# Substitutions in a nanobody against an Actinomycetes acyltransferase

The target was a 1-acyl-sn-glycerol-3-phosphate acyltransferase from Actinomycetes.

Target sequence: MPKLEKRRGPGHGEPMGPGWRFVWLVLYYPVSALFRLRYRHIDRLPKQGPVIVVVNHVSHVDPFLVSKFVLDAGRVPRFLAKESIFAVPAVGWGMRIMGHIPVRRGTTDARQSLAAATRALNEGKVIVLHPEGTVTRDPDGWPMAGKAGAARLAMLAPDVPVVPVAQWGVQEQVDLYHKKIKLFPRPKHVLSVGEPIDLGDFRGEEPTPRVLREITDVIMRRLRVDVAELRDRPAPDGELFHWTRAGESRGDVA

Starting nanobody sequence: EVQLVESGGGLVQAGGSLRLFCAASGFTFSDYNFSWLRQAPGKRREWVALIFSKGWLFYADSVKDRFTISRDNAKNTVSLQMNSLKPEDTAIYFCARSDIDVDGSLGYGKVYWGQGTQVTVSS

Folding the sequences together gives this model.
């Protein structure tokens, strides 16, 4: 059983601007007070240089927990978040100050949405995303089939390591799909850093829909294996759960 | 024209050491990131190590603490020092250069490959 590691202070590997003092007050300390976070293999997250972090999505509150985790690793997280969230006045202002990156809707805007992410990677920043696109709809909470955003980013930045982070726990007490919010006792949550995902087979490939689906599935199956370790249970050995909105084709969801 | 030429491969006994070189030409070497990948017989190609122009280093867990990637901007070469070699390190080793596509084009970053050099580790 791997040992749970003690956290490192935020900003150890990256300088923090004045806006990050606000982040400390609004995000880091309240999350620390309200949740019990435990980390496995936090040292696997590179201390310097660009990283694409792919993380499964178990609760609507888990981005805050992931943010604290990345800060404790000495890095500054920059989420790819839906553009509509940036349009909300107070929330959008906070997202921009923290340096989160808006993702524009639809395939017609995919290039522009990822340009900010690739620039951040070229500057040595950490990009964080949930490939599932929403909190998992798998009935048992397993990672489900993902959208192509992480695969697209990996192909745009083929030298950047893709690091899986599995997480589990908080959804047992905080689950908005079932309208459950239990804050006592403090919810427990575990995050585990995996080894970088080897995408060597895909270097130099054309970004066809098939290649993007293959990369996405490699990512999500790796997350499923890593979540199985956190749950101390065997993962399902079948296909990833697929969730689509009514009227959408299963293969067309980006 | 971008060219990457690997050399330094060969036969070595388990526990031994070998140093690979990648000679680069046709571009401003110091501006680019480089990687080593390998492909064992009957297996998929896997990444081994990455070195960024800004000096950041990344290693696959299977080679961490045994392999060292380095670059010499004066000689336009990338090196891979391989120590404590194991039979499972037997593979063709490739040097690669790829760019981050900062203009966001859906054409994606180009990847330039060398021809590869064979490394064989006998038990």
């Amino acid at each position: 059983m791997p040992k749970l590691e003690k956290r490192r202070g935020p900003g150890h590997g990256e300088p923090m601007g004045p806006g990050w003092r606000f982040v400390w007050l609004v995000l880091y300390y309240p999350v620390s007070a309200l949740f019990r976070l435990r980390y496995r293999h936090i040292d696997r997250l590179p201390k310097q240089g660009p990283v694409i972090v792919v993380v499964n999505h178990v609760s609507h509150v888990d981005p805050f927990l992931v943010s604290k985790f990345v800060l404790d690793a000495g890095r500054v997280p920059r989420f790819l978040a839906k553009e509509s969230i940036f349009a909300v006045p107070a929330v959008g202002w906070g997202m921009r100050i923290m340096g989160h990156i808006p993702v524009r809707r639809g395939t017609t805007d995919a290039r522009q949405s990822l340009a900010a992410a690739t620039r951040a990677l070229n500057e040595g920043k950490v990009i964080v995303l949930h490939p599932e696109g929403t909190v998992t709809r798998d009935p048992d909470g397993w990672p489900m089939a993902g959208k192509a955003g992480a695969a697209r980013l990996a192909m745009l930045a083929p030298d950047v390591p893709v690091v899986p982070v599995a997480q589990w726990g908080v959804q047992e007490q905080v689950d908005l799909y079932h309208k459950k919010i239990k804050l006592f006792p403090r919810p427990k949550h575990v995050l585990s850093v995996g080894e970088p995902i080897d995408l060597g087979d895909f270097r130099g490939e054309e970004p066809t829909p098939r290649v993007l689906r293959e990369i996405t599935d490699v990512i999500m199956r790796r997350l499923r294996v890593d979540v199985a370790e956190l749950r101390d249970r065997p993962a399902p050995d079948g296909e990833l759960f697929h969730w689509t909105r009514a009227g959408e084709s299963r293969g067309d969801v980006a | 024209e971008v060219q990457l030429v690997e050399s330094g491969g060969g036969l070595v006994q388990a526990g031994g050491s070998l140093r690979l070189f990648c000679a680069a030409s046709g571009f401003t070497f110091s501006d680019y990131n480089f990687s080593w990948l390998r492909q064992a017989p009957g297996k998929r190609r896997e990444w081994v190590a990455l070195i960024f122009s800004k000096g950041w280093l990344f290693y696959a867990d299977s080679v961490k603490d045994r392999f060292t990637i380095s670059r010499d901007n004066a000689k336009n070469t990338v090196s891979l020092q391989m120590n404590s070699l194991k039979p499972e390190d037997t593979a063709i080793y490739f040097c690669a250069r790829s760019d981050i596509d900062v203009d966001g084009s859906l054409g994606y970053g180009k990847v330039y490959w060398g021809q590869g050099t064979q490394v064989t580790v006998s038990s």

All structures and effects on binding described here were computed rather than measured.

## Round 1: F52K

In the modelled complex, the CDR2 variant F52K bound less favorably than the parent sequence, which was kept. The binder's F52 had rested against target P50 and D159, whereas the lysine variant could not be placed reliably. Although lysine could in principle pair with an aspartate, the flat ring probably made a better partner for the proline.

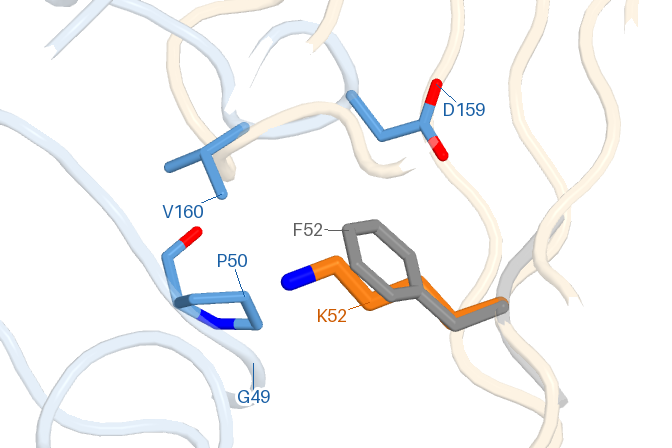
F52K is overlaid on the parent's pose, with the old side chain gray, the new one orange, and target G49, P50, D159 and V160 blue. Throughout, dashed lines are the polar contacts of just the one model drawn; the text follows the consensus of the predictions, so the two can differ.

## Round 2: Y108L

When introduced into CDR3, Y108L impaired predicted binding and was dropped. The tyrosine had hydrogen-bonded to target R152 and lain against R152, M155, L156 and P207. The variant's pose was uncertain, but leucine may have lacked the reach and aromatic surface to cover this patch.

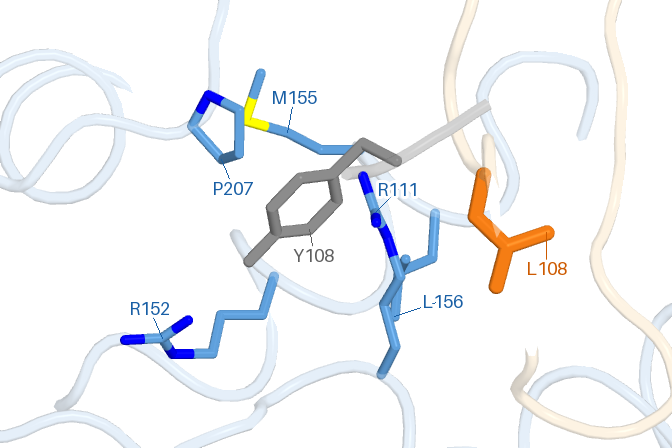
Y108L is shown with target R111, R152, M155, L156 and P207.

## Round 3: I100W

Predicted binding under I100W, in CDR3, was improved, and this variant became the parent sequence. Isoleucine had touched target T118, N122 and A157. Tryptophan kept those contacts, extended to L121, P158 and V160, and formed a hydrogen bond to D159, while the binder's S98 lost its own bond to that aspartate. The larger indole ring apparently filled a partly hydrophobic site more completely.

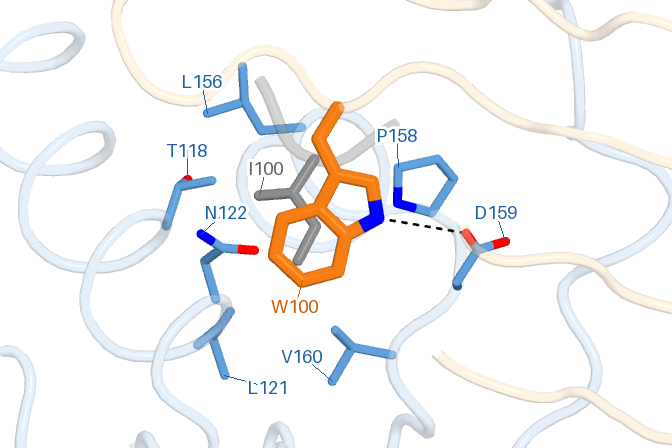
I100W is shown with target T118, L121, N122, P158, D159 and V160.

## Round 4: N33D

The computed effect of N33D, in CDR1, was strongly detrimental, so asparagine stayed. It had only grazed target D159, and no dependable pose emerged for the variant. Since aspartate and asparagine are similar in size, repulsion between neighboring negative charges was a plausible cause.

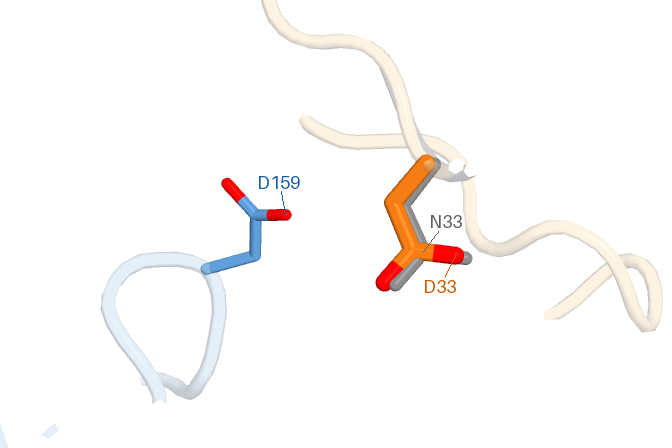
N33D is overlaid on the parent's pose beside target D159.

## Round 5: Y108Q

Under Y108Q, the interface was predicted to become weaker, and the substitution was discarded. In this parent sequence, the CDR3 tyrosine lay against target M155, L156 and P207, while the glutamine variant's placement was unclear. With both a polar and an aliphatic replacement falling short, the aromatic ring seemed to be the useful feature.

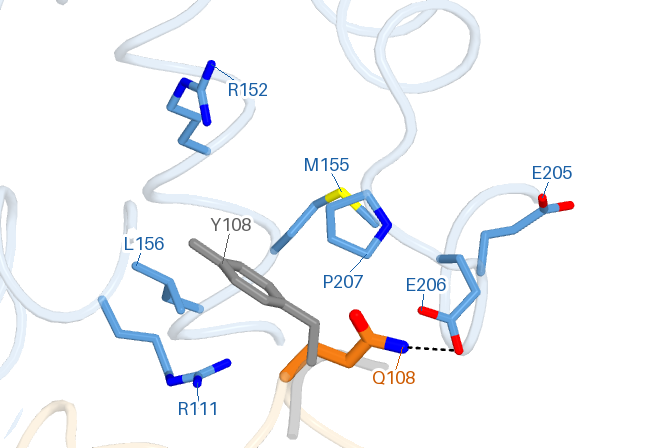
Y108Q is shown with target R152, M155, L156, E206 and P207.

## Round 6: F52R

When assessed against the target, the F52R variant was predicted to bind far less strongly than the parent sequence and was set aside. It removed the CDR2 ring that met target P50 and D159, and yielded no trustworthy pose. As with lysine, a positive charge near the aspartate did not appear to make up for lost packing.

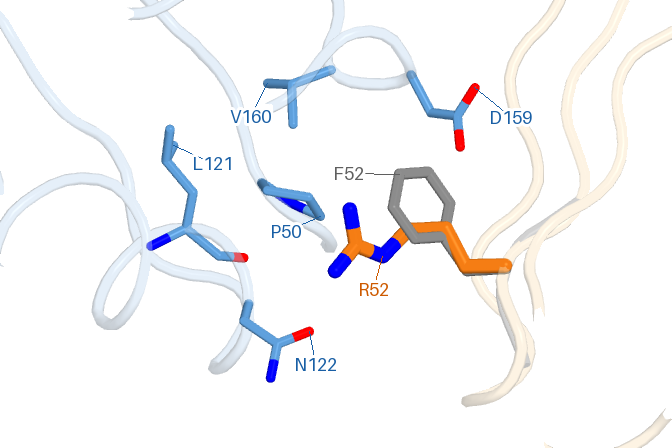
F52R is overlaid on the parent's pose near target P50, L121, N122, D159 and V160.

## Round 7: S98Q

In the modelled complex, the CDR3 variant S98Q bound much less favorably than the parent sequence, so serine was retained. It had contacted target P158 and, at this stage, hydrogen-bonded to target R203. The variant's geometry remained uncertain, but glutamine may have been too long for the space.

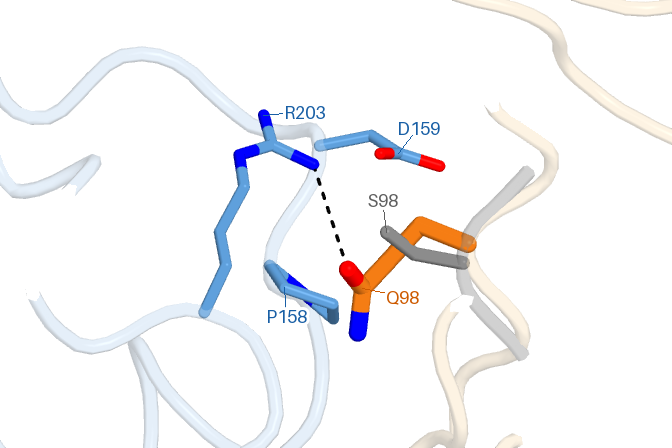
S98Q is shown with target P158, D159 and R203.

## Round 8: L50Y

When introduced into CDR2, L50Y improved predicted binding and was carried forward with I100W. Both leucine and tyrosine lay against target D159, so that contact alone did not explain the gain. New packing appeared in the binder's framework, where L37 met target G200 and R203, and binder R45 met target G200. The larger ring may have subtly changed how the nanobody sat.

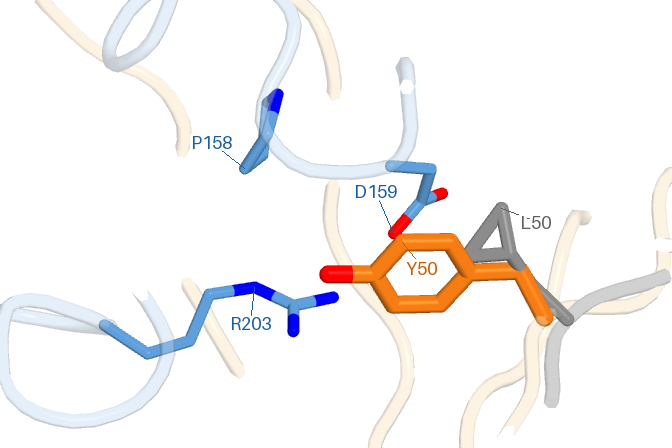
L50Y is shown with target P158, D159 and R203.

## Round 9: G104L

Predicted binding under G104L, in CDR3, was improved, and the substitution joined I100W+L50Y in the parent sequence. Glycine had made a backbone hydrogen bond to target R111, whereas leucine nestled against R111, L114, A115 and L156. Binder V102 also gained contact with target R119.

Covering this largely nonpolar, helical surface presumably outweighed the losses elsewhere: binder L37 no longer touched target G200 and R203, and binder S98 gave up its hydrogen bond to R203.

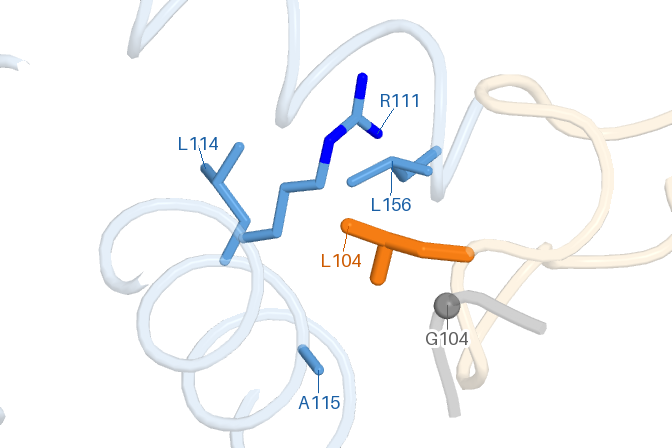
G104L is shown with target R111, L114, A115 and L156.

## Round 10: D99K

The computed effect of D99K, in CDR3, was strongly detrimental, and it was not adopted. Neither side chain made a lasting contact with the target. However, binder D101 lost its packing and backbone hydrogen bond with target L156, and binder Y108 traded target E206 for L156. The charge reversal may therefore have acted indirectly, by altering the loop's shape.

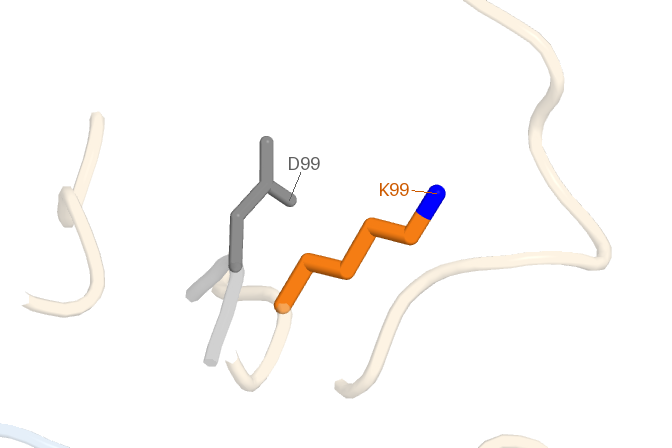
D99K is shown with no target residue close enough to be drawn.

## Round 11: F52V

Under F52V, the interface was predicted to become much weaker, so CDR2 kept its phenylalanine. The ring had still rested on target P50 and D159, while the valine variant could not be positioned with confidence. Together with the lysine and arginine results, this suggested a need for a broad aromatic face that neither positive charge nor hydrophobicity alone could meet.

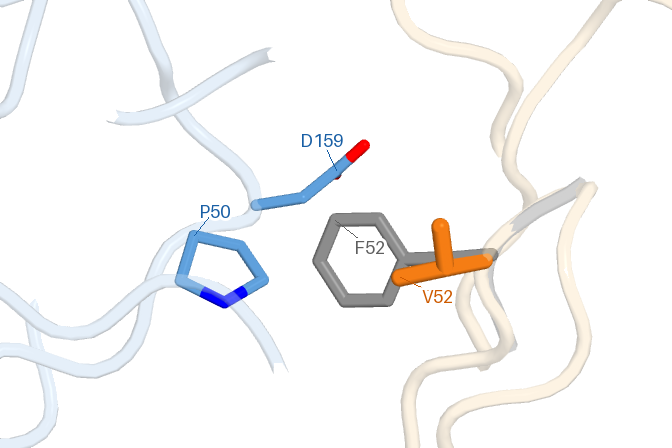
F52V is overlaid on the parent's pose beside target P50 and D159.

## Round 12: W100R

When assessed against the target, the W100R variant was expected to bind far less strongly than the parent sequence and was dropped. The CDR3 tryptophan had by now settled against target P50, L121, N122, A157 and V160. Arginine gave no reliable pose. Given that isoleucine had also ranked below tryptophan, this site probably favored a side chain both large and uncharged.

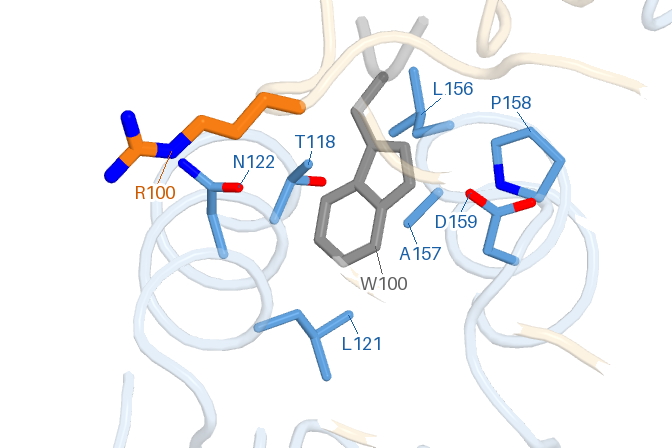
W100R is overlaid on the parent's pose near target T118, L121, N122, A157 and D159.

## Round 13: F58N

In the modelled complex, the CDR2 variant F58N bound less favorably than the parent sequence, which stayed unchanged. Phenylalanine had spanned target P46, G49, P50 and P161, but asparagine reached only P46. Binder W47 and Y50 also lost their packing against target D198 and D159, respectively, although binder L37 regained target R203. A small polar amide was probably a poor match for this proline-rich surface.

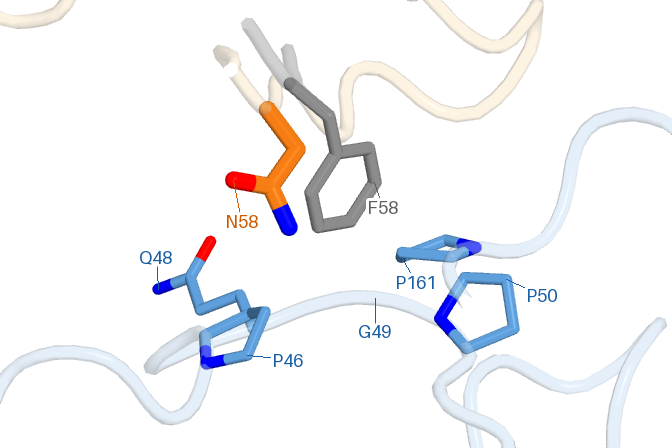
F58N is shown with target P46, Q48, G49, P50 and P161.

## Round 14: G109Y

When introduced into CDR3, G109Y severely impaired predicted binding and was discarded. Glycine had formed a backbone-to-backbone hydrogen bond with target M155, which tyrosine replaced with packing against M155 and P158. Binder Y108 lost target M155, binder V102 lost target R119, and binder S98 switched its hydrogen bond from target D159 to R203. The added bulk seemingly displaced the loop, costing more than the new contacts returned.

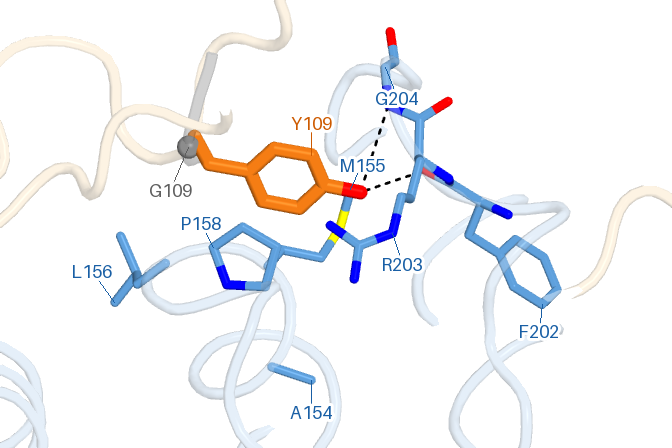
G109Y is shown with target M155, L156, P158, F202 and R203.

## Round 15: G107A

Predicted binding under G107A, in CDR3, was impaired, so glycine remained. Both residues only brushed target L156 and P207. Elsewhere, binder L104 lost contact with target L114, and binder S98 gained a hydrogen bond to target R203. The local contacts offered no clear explanation, though glycine's backbone freedom may have helped the loop to fit.

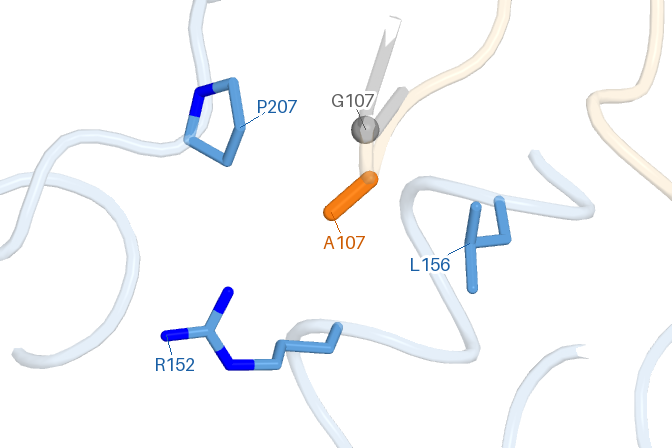
G107A is shown with target R152, L156 and P207.

## The final design: L50Y+I100W+G104L

The best design carried L50Y+I100W+G104L. Its predicted binding was far better than that of the starting sequence, and its interface was modelled with moderate confidence.

Final nanobody sequence: EVQLVESGGGLVQAGGSLRLFCAASGFTFSDYNFSWLRQAPGKRREWVAYIFSKGWLFYADSVKDRFTISRDNAKNTVSLQMNSLKPEDTAIYFCARSDWDVDLSLGYGKVYWGQGTQVTVSS

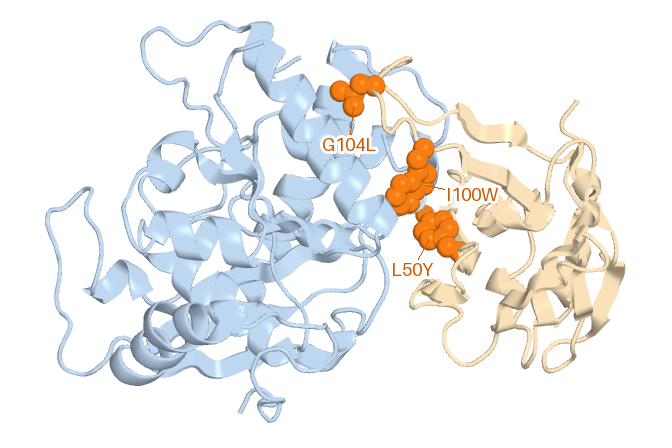
The whole final complex is shown with the target pale blue, the binder pale orange, and the side chains of L50Y+I100W+G104L as orange spheres.

## What the predictions favored against this target

In the binder's CDR3, the predictions favored substantial uncharged side chains on nonpolar patches: tryptophan at 100 against target L121, A157 and V160, leucine at 104 against target L114, A115 and L156, and tyrosine at 108 against target M155 and P207. In CDR2 they favored aromatic rings, with F52 and F58 covering target prolines. Binder Y50 lay against target D159 and, in the final model, hydrogen-bonded to target R203. That model also placed binder W56 on the target loop around G49 and binder R44 in a salt bridge with target D201, although neither position was varied.

The predictions disfavored replacing the rings at binder positions 52, 58, 100 and 108 with the nonaromatic residues tried, including positive ones near target D159. They also disfavored a negative charge at binder position 33, a charge reversal at 99, and extra bulk at S98, G107 or G109. Keeping those last three residues small probably allowed CDR3 to bring both its backbone and its large side chains against the target.